# Minibinder variants against the flagellar secretion chaperone FliS

The target was FliS from Gammaproteobacteria.

Target sequence: MNAQVALRGYNNVKVDAGVAGASAHGLIQMLYDGLLERMAQLKGAIEQKNIELKHLKVNQATSIVLGLREALDSNQGDELAARLDSLYDYIQRQLWKAHVNDSPEVVDECVTLVVEISSAWREISSNAH

Starting binder: MSEDIYDDVRDIARALRAFAYGDAPDGDRRALERIMRRMAKVARRWLRVILDDDDEDEEDDED

This is the structural model for those sequences.
Amino acid sequence: MNAQVALRGYNNVKVDAGVAGASAHGLIQMLYDGLLERMAQLKGAIEQKNIELKHLKVNQATSIVLGLREALDSNQGDELAARLDSLYDYIQRQLWKAHVNDSPEVVDECVTLVVEISSAWREISSNAH
Amino acid sequence: MSEDIYDDVRDIARALRAFAYGDAPDGDRRALERIMRRMAKVARRWLRVILDDDDEDEEDDED
Repeated sequence: MNAQVALRGYNNVKVDAGVAGASAHGLIQMLYDGLLERMAQLKGAIEQKNIELKHLKVNQATSIVLGLREALDSNQGDELAARLDSLYDYIQRQLWKAHVNDSPEVVDECVTLVVEISSAWREISSNAH
Repeated sequence: MSEDIYDDVRDIARALRAFAYGDAPDGDRRALERIMRRMAKVARRWLRVILDDDDEDEEDDED
């Protein structure tokens, strides 16, 4: 049995089952972890000069940030949502800049910003008990 | 966002932590609860898509 094909199918099933049973906090953590992982992979692709992987990872990271912005529904007038949206907009622009300029330092900036927000979301999960 | 982005992110993180400790104003609490529900819906969709697209090179046909 080809382990790569079996693992791909297995991961899809586990993600669907885990997502269906996960709390909102757990899903949010998985989304931020996925974003951080893609940004780390983008940085590695830039450093390795792997153009194809760089394009894949910047697109994946950008898609996650777009989803985070869609969730904010900034048209509701909430100040917190507007501030988060501005931060995510900045991150999207900086991810594009890192991609165009092949700058791992700009990726590091994005990671620092996301870690700060992600760590605050983790505190919400921790205080659920 | 015209000033220090790192100050902005710290202010946002403070608001989120206020929610975690029960100190958030009702308006912030309601907004965060709505955002969290919407984020969960986004996560269900994008985590499936992202995990499917996470294949790098697909040279797995050793046969």

All structures and outcomes here were computed, and none was measured experimentally.

## Around target R83, D78 and W121

Taken together, D8N/D11T/M39L appeared to favor predicted binding, and this variant became the working design. On binder helix 1, N8 hydrogen-bonded to the side chain and backbone of target R83, which D8 had only grazed, while T11 traded a salt bridge to R83 for packing. On helix 2, L39 exchanged target Y32 for L68 and kept I28, A71 and W121. A branched leucine may suit that hydrophobic patch, though no replacement was tested alone.

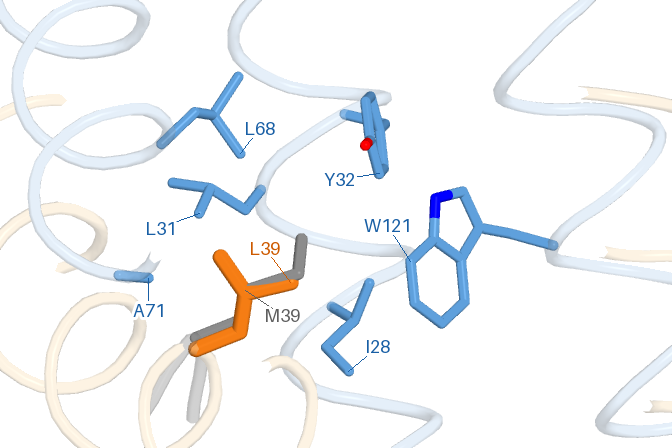
M39L among target I28, Y32, L68, A71 and W121, with the old side chain gray, the new one orange and target residues blue. Only one of the repeated predictions is pictured each time, with dashes for its possible hydrogen bonds; only those that persist from model to model count as bonds in the text.

A15F/A31Y/D53P was a predicted loss for binding. The larger F15 and Y31 reached target E79 and A81 respectively, but binder R34 lost its salt bridge to target D78, which the ring at 31 may have disturbed. P53 made no lasting contact.

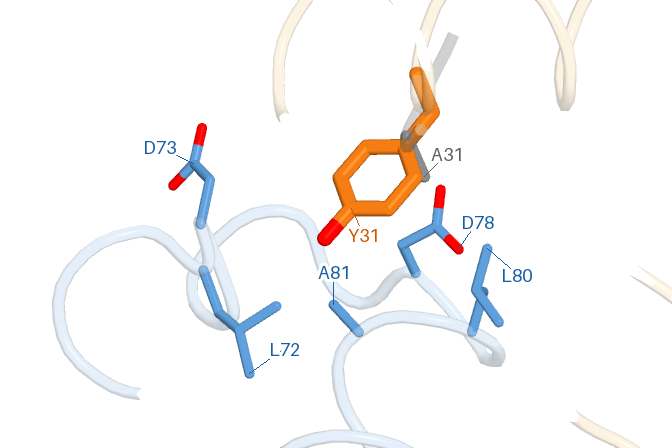
A31Y near target D78, L80 and A81.

With L32V/M36A/L51Y/D55V in place, the binder was predicted to bind more tightly, and all four were carried forward. V32 and A36 gave up target L80 and I28 respectively but stayed on W121. Binder I35 gained L80 and W121, suggesting that smaller neighbors let it settle closer. Y51 kept the contact with target V15, and V55 remained marginal.

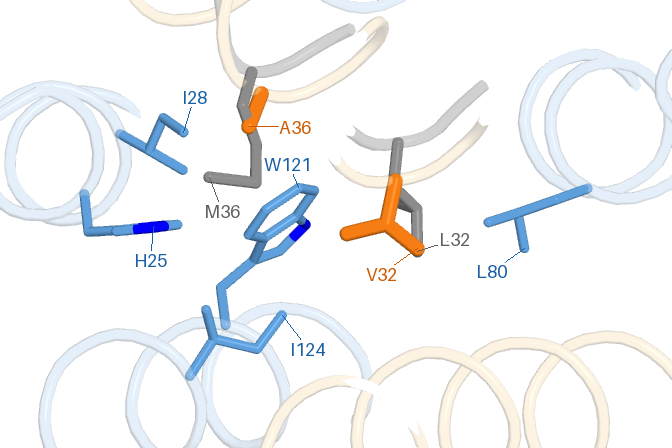
M36A and L32V near target I28, L80 and W121.

The binder with T11P/V32S/I50Y/E58Y was a far weaker predicted hit than the working design. It could not be placed reliably on the target, so its contacts were unknown. Proline may have disrupted helix 1, and serine would be a polar substitute for the valine against target W121.

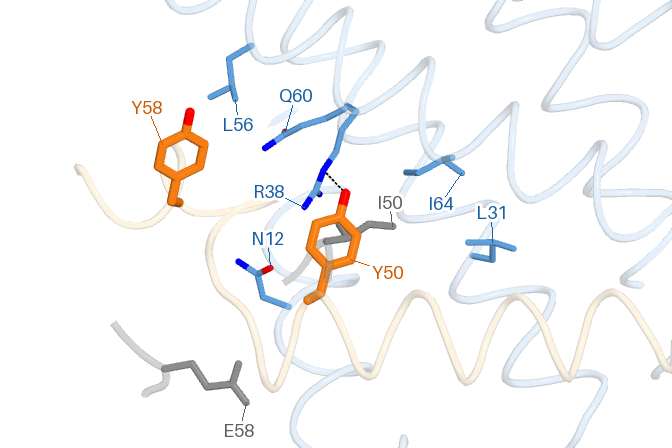
I50Y and E58Y with target N12, R38, Q60 and I64.

## Along binder helix 1

Carrying M1V/Y6F/L16V, the binder was expected to bind less readily. F6 stayed on target L113 but lacked the hydroxyl for a hydrogen bond to E109. The shorter V16 still met target A120, W121 and I124, perhaps filling the space less well. Position 1 stayed off the interface.

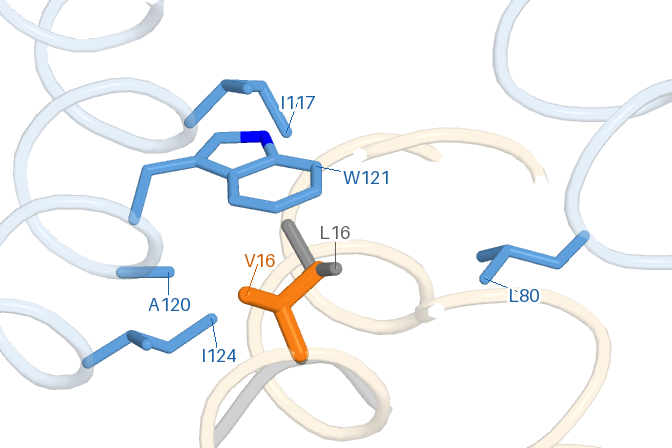
L16V beside target A120, W121 and I124.

As a set, I5P/L16I/Y21K appeared binding-neutral in the prediction and was not kept. P5 retained target Y90 but lost L87 and L113, K21 dropped the tyrosine's hydrogen bond to E123, and I16 preserved leucine's partners. Gains elsewhere, including a salt bridge from binder R38 to target D73, may have compensated.

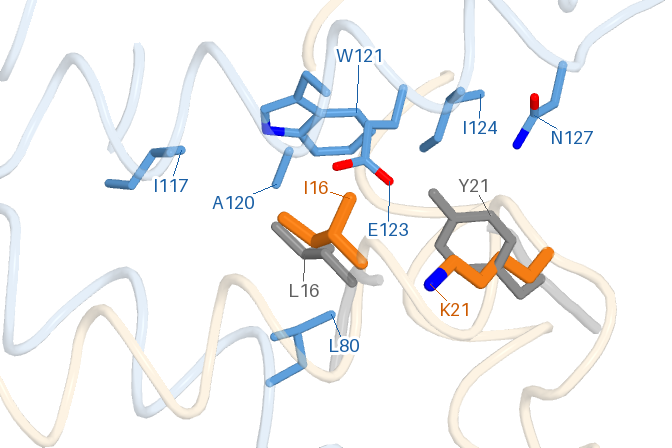
L16I and Y21K near target W121, E123, I124 and N127.

V9A/L16V/R38L counted as a loss for modelled binding. The small A9 left target L113 and I117, while V16 kept the same partners. Leucine at binder position 38 could not reproduce arginine's hydrogen bonds to the backbone of target E70 and A71. Both packing and polar anchoring probably suffered.

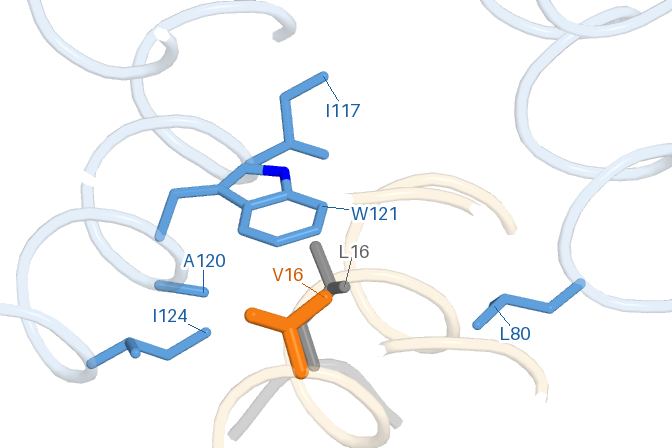
L16V with target I117, A120, W121 and I124.

Once A13V/R17Y/A40G was introduced, the binder was predicted to bind about as before, and the working design stood. Y17 still lay against target A120 and E123, without arginine's E123 salt bridge or S119 hydrogen bond. V13 met target E116, and G40 largely withdrew from A24. Either those polar links mattered little or the changes cancelled out.

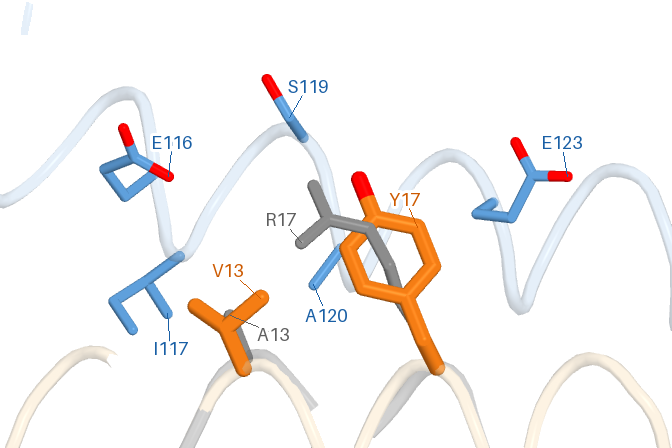
R17Y and A13V near target E116, S119, A120 and E123.

## Target H25 and the surrounding helices

The binder with A36E/I50E/D57Q was a stronger predicted hit and became the working design. E36 hydrogen-bonded to target H25 while staying against W121. E50 formed a salt bridge with target R38, which isoleucine had only brushed, and binder W46 also gained contact with that arginine. Q57 lost touch with target R8. Both glutamates thus found complementary polar partners, a plausible source of the gain.

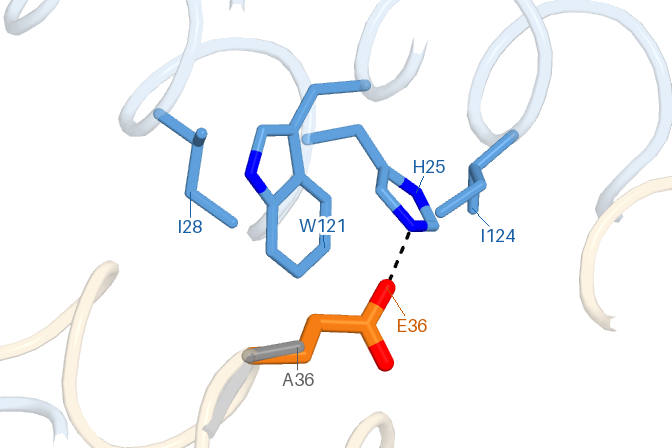
A36E beside target H25 and W121.

Bearing I5P/Y6F/L16V, the binder was computed to bind less readily. P5 again lost target L87 and L113, while F6 extended to E109 and T112, and V16 kept its partners. Binder I12 also left target I117, and binder R38 lost its bond to the target E70 backbone. I5P had earlier been part of a neutral variant, so suspicion fell more on Y6F and L16V.

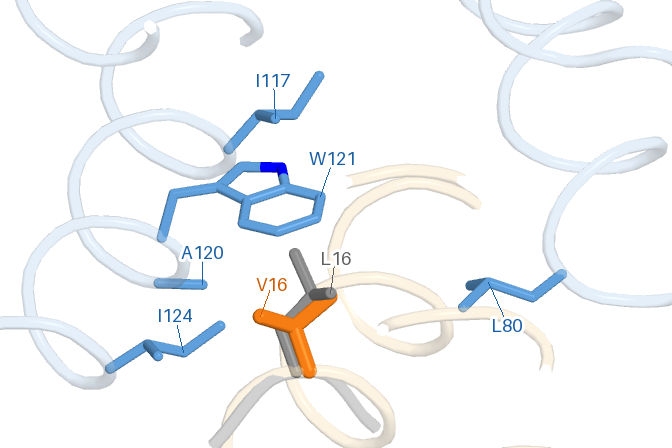
L16V facing target A120, W121 and I124.

In combination, M1V/I12V/V42A appeared to disfavor predicted binding strongly. V12 no longer reached target L80 or L87, and A42 scarcely met G67 and A71, where valine had packed. Binder R38 lost its hydrogen bonds to the target backbone, and V1 stayed clear of the target. Removing hydrophobic bulk from both helices probably loosened the fit.

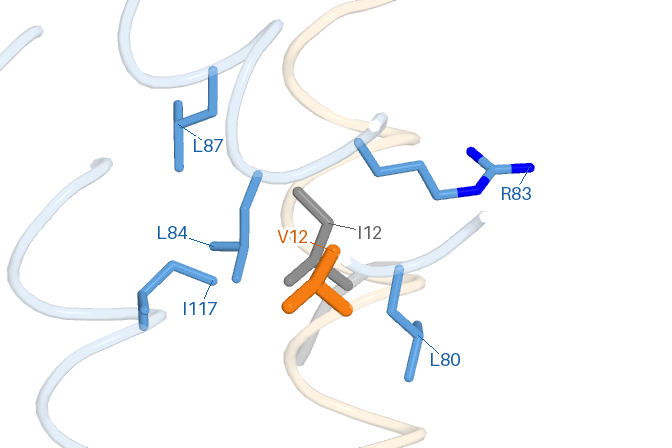
I12V among target L80, R83, L84, L87 and I117.

Y6F/Y21R/V42A amounted to a predicted loss for binding. F6 stayed on target L113, but R21 lost the hydrogen bond to E123 and most contact with N127. A42 again fell short of target G67 and A71. Those small residues leave a shallow surface that valine presumably covered better.

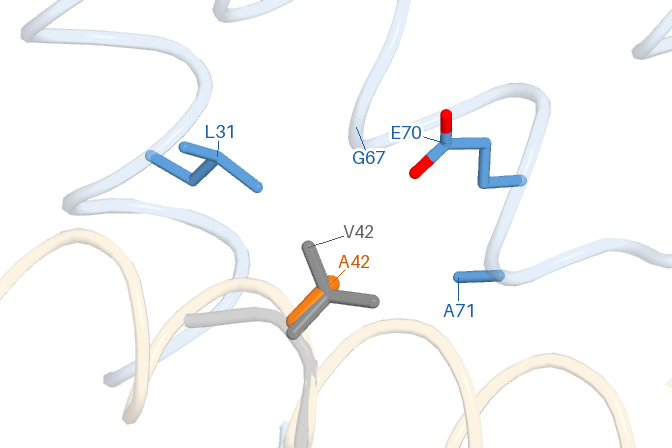
V42A opposite target G67 and A71.

With E36V/V42A/D54V installed, the modelled binder held the target more loosely. V36 touched target H25, I28 and W121 but could not hydrogen-bond to the histidine, and V54 only skimmed R8. As in the other V42A variants, binder R38 lost its bond to the target E70 backbone, hinting that V42 supported it.

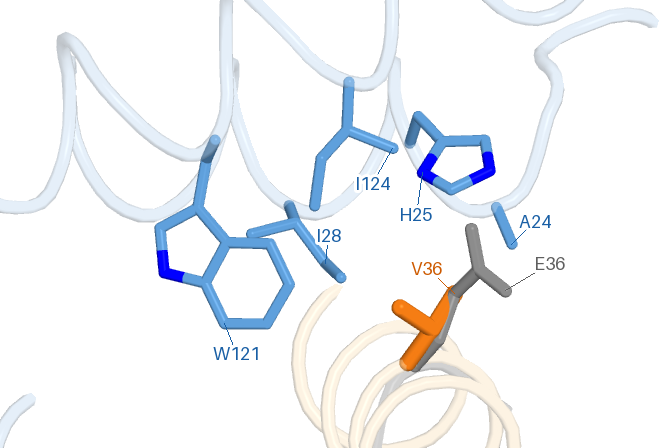
E36V near target H25, I28 and W121.

The binder with A15G/E36N/R44K was a weaker predicted hit. The shorter N36 hydrogen-bonded to target W121 instead of H25, and binder V32 lost its contact with W121. K44 moved from target L27 to V19. G15 gave up only a marginal contact with target L80, although glycine may also have destabilized helix 1.

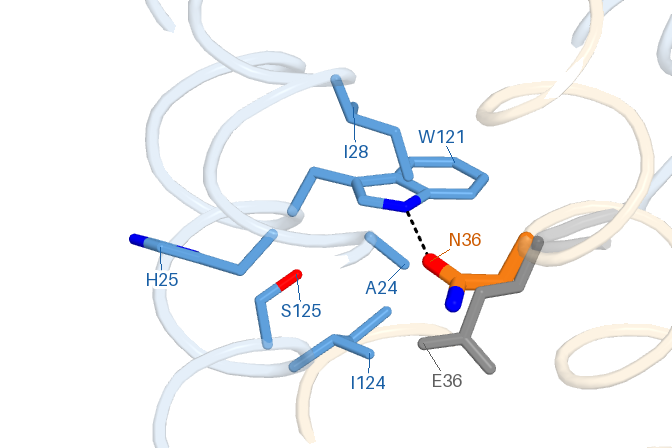
E36N near target H25 and W121.

## The hydrophobic face

Carrying L16Y/R38N/L47E/Q57F, the binder was expected to bind far less readily. Y16 reached new partners, including a hydrogen bond to target Y32, but left I124, and the binder shifted on the target, possibly to accommodate the ring. N38 kept the backbone bond to target A71 but lost E70. The charged E47 abandoned target M30, and F57 found no partner.

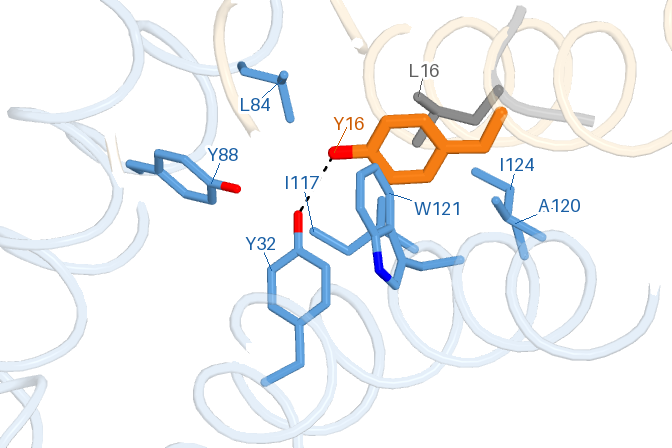
L16Y among target Y32, L84, I117, A120 and W121.

Taken together, I5K/A43E/Q57D appeared strongly unfavorable to predicted binding. K5 lost target L87 and L113, E43 lost L31, and D57 stayed off the interface. The binder shifted, with its L39 leaving target L68 and W121. Because the same losses at position 5 had been tolerated with proline, charge against hydrophobic surface, perhaps especially at 43, was a likelier cause.

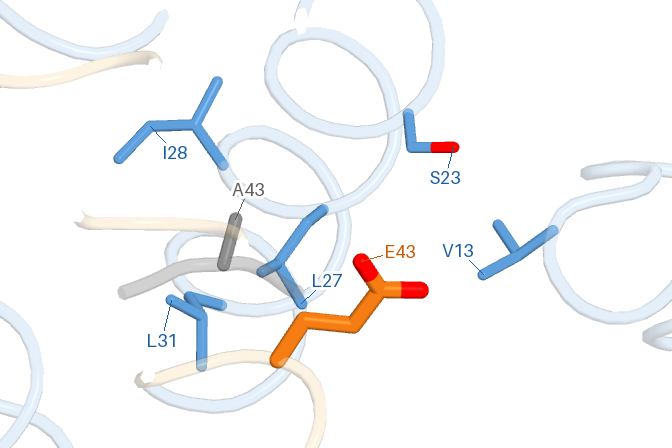
A43E beside target L27, I28 and L31.

I12V/I35L/R45K was a large predicted loss for binding. V12 again fell short of target L87. L35 kept target W121 but exchanged L72 and A81 for A71, and K45 did not maintain arginine's salt bridge to E70. All three were chemically conservative, suggesting that exact shape and reach mattered at one or more of these sites.

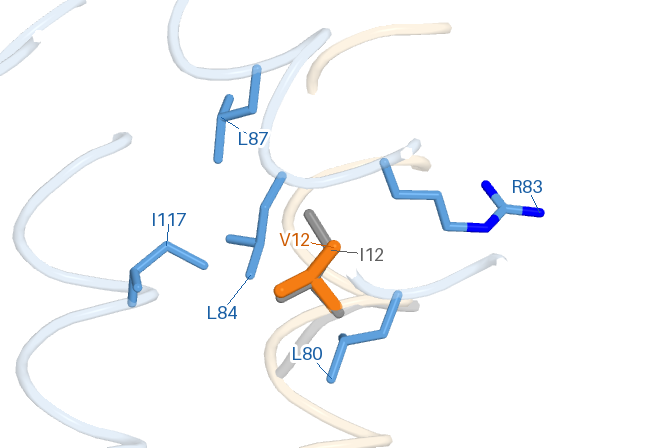
I12V near target L80, L84, L87 and I117.

## The interface as a whole

The best design overall was the A36E/I50E/D57Q variant, with a confidently modelled interface and far better predicted binding than the start. Relative to that start, it carried D8N/D11T/L32V/M36E/M39L/I50E/L51Y/D55V/D57Q.

Final binder: MSEDIYDNVRTIARALRAFAYGDAPDGDRRAVERIERRLAKVARRWLRVEYDDDVEQEEDDED

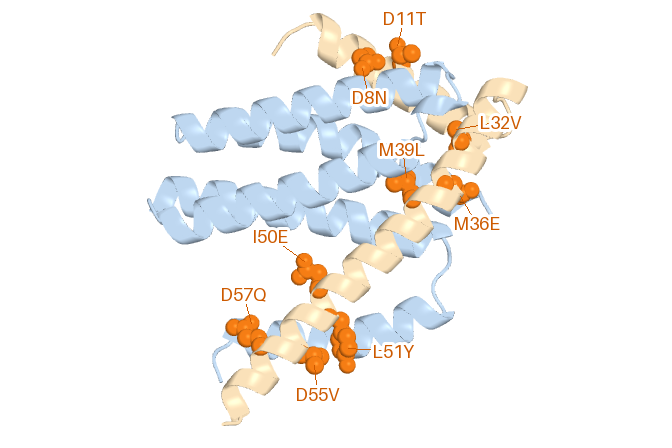
The final complex, with the target pale blue, the binder pale orange and side chains that differ from the start as orange spheres.

The predictions favored closely fitted hydrophobic side chains on both binder helices, although replacements always came in groups and individual roles remained inferences. On helix 1, V9 and I12 covered target L87 and I117, and L16 covered A120, W121 and I124. On helix 2, V32, I35 and L39 gathered around target W121, V42 covered G67 and A71, A43 sat against L27 and L31, and L47 met M30.

Around this core, the predictions favored polar side chains with matching partners: binder N8 for target R83, E36 for H25, R34 for D73 and D78, and R45 for E70. Binder R38 bonded to the backbone of target E70 and A71, and binder E50 paired with target R38.

They argued against shrinking binder positions 9, 12, 16 or 42, placing an aromatic ring at 16, putting charge at 43 or 47, and replacing the arginine at 38 with a shorter side chain.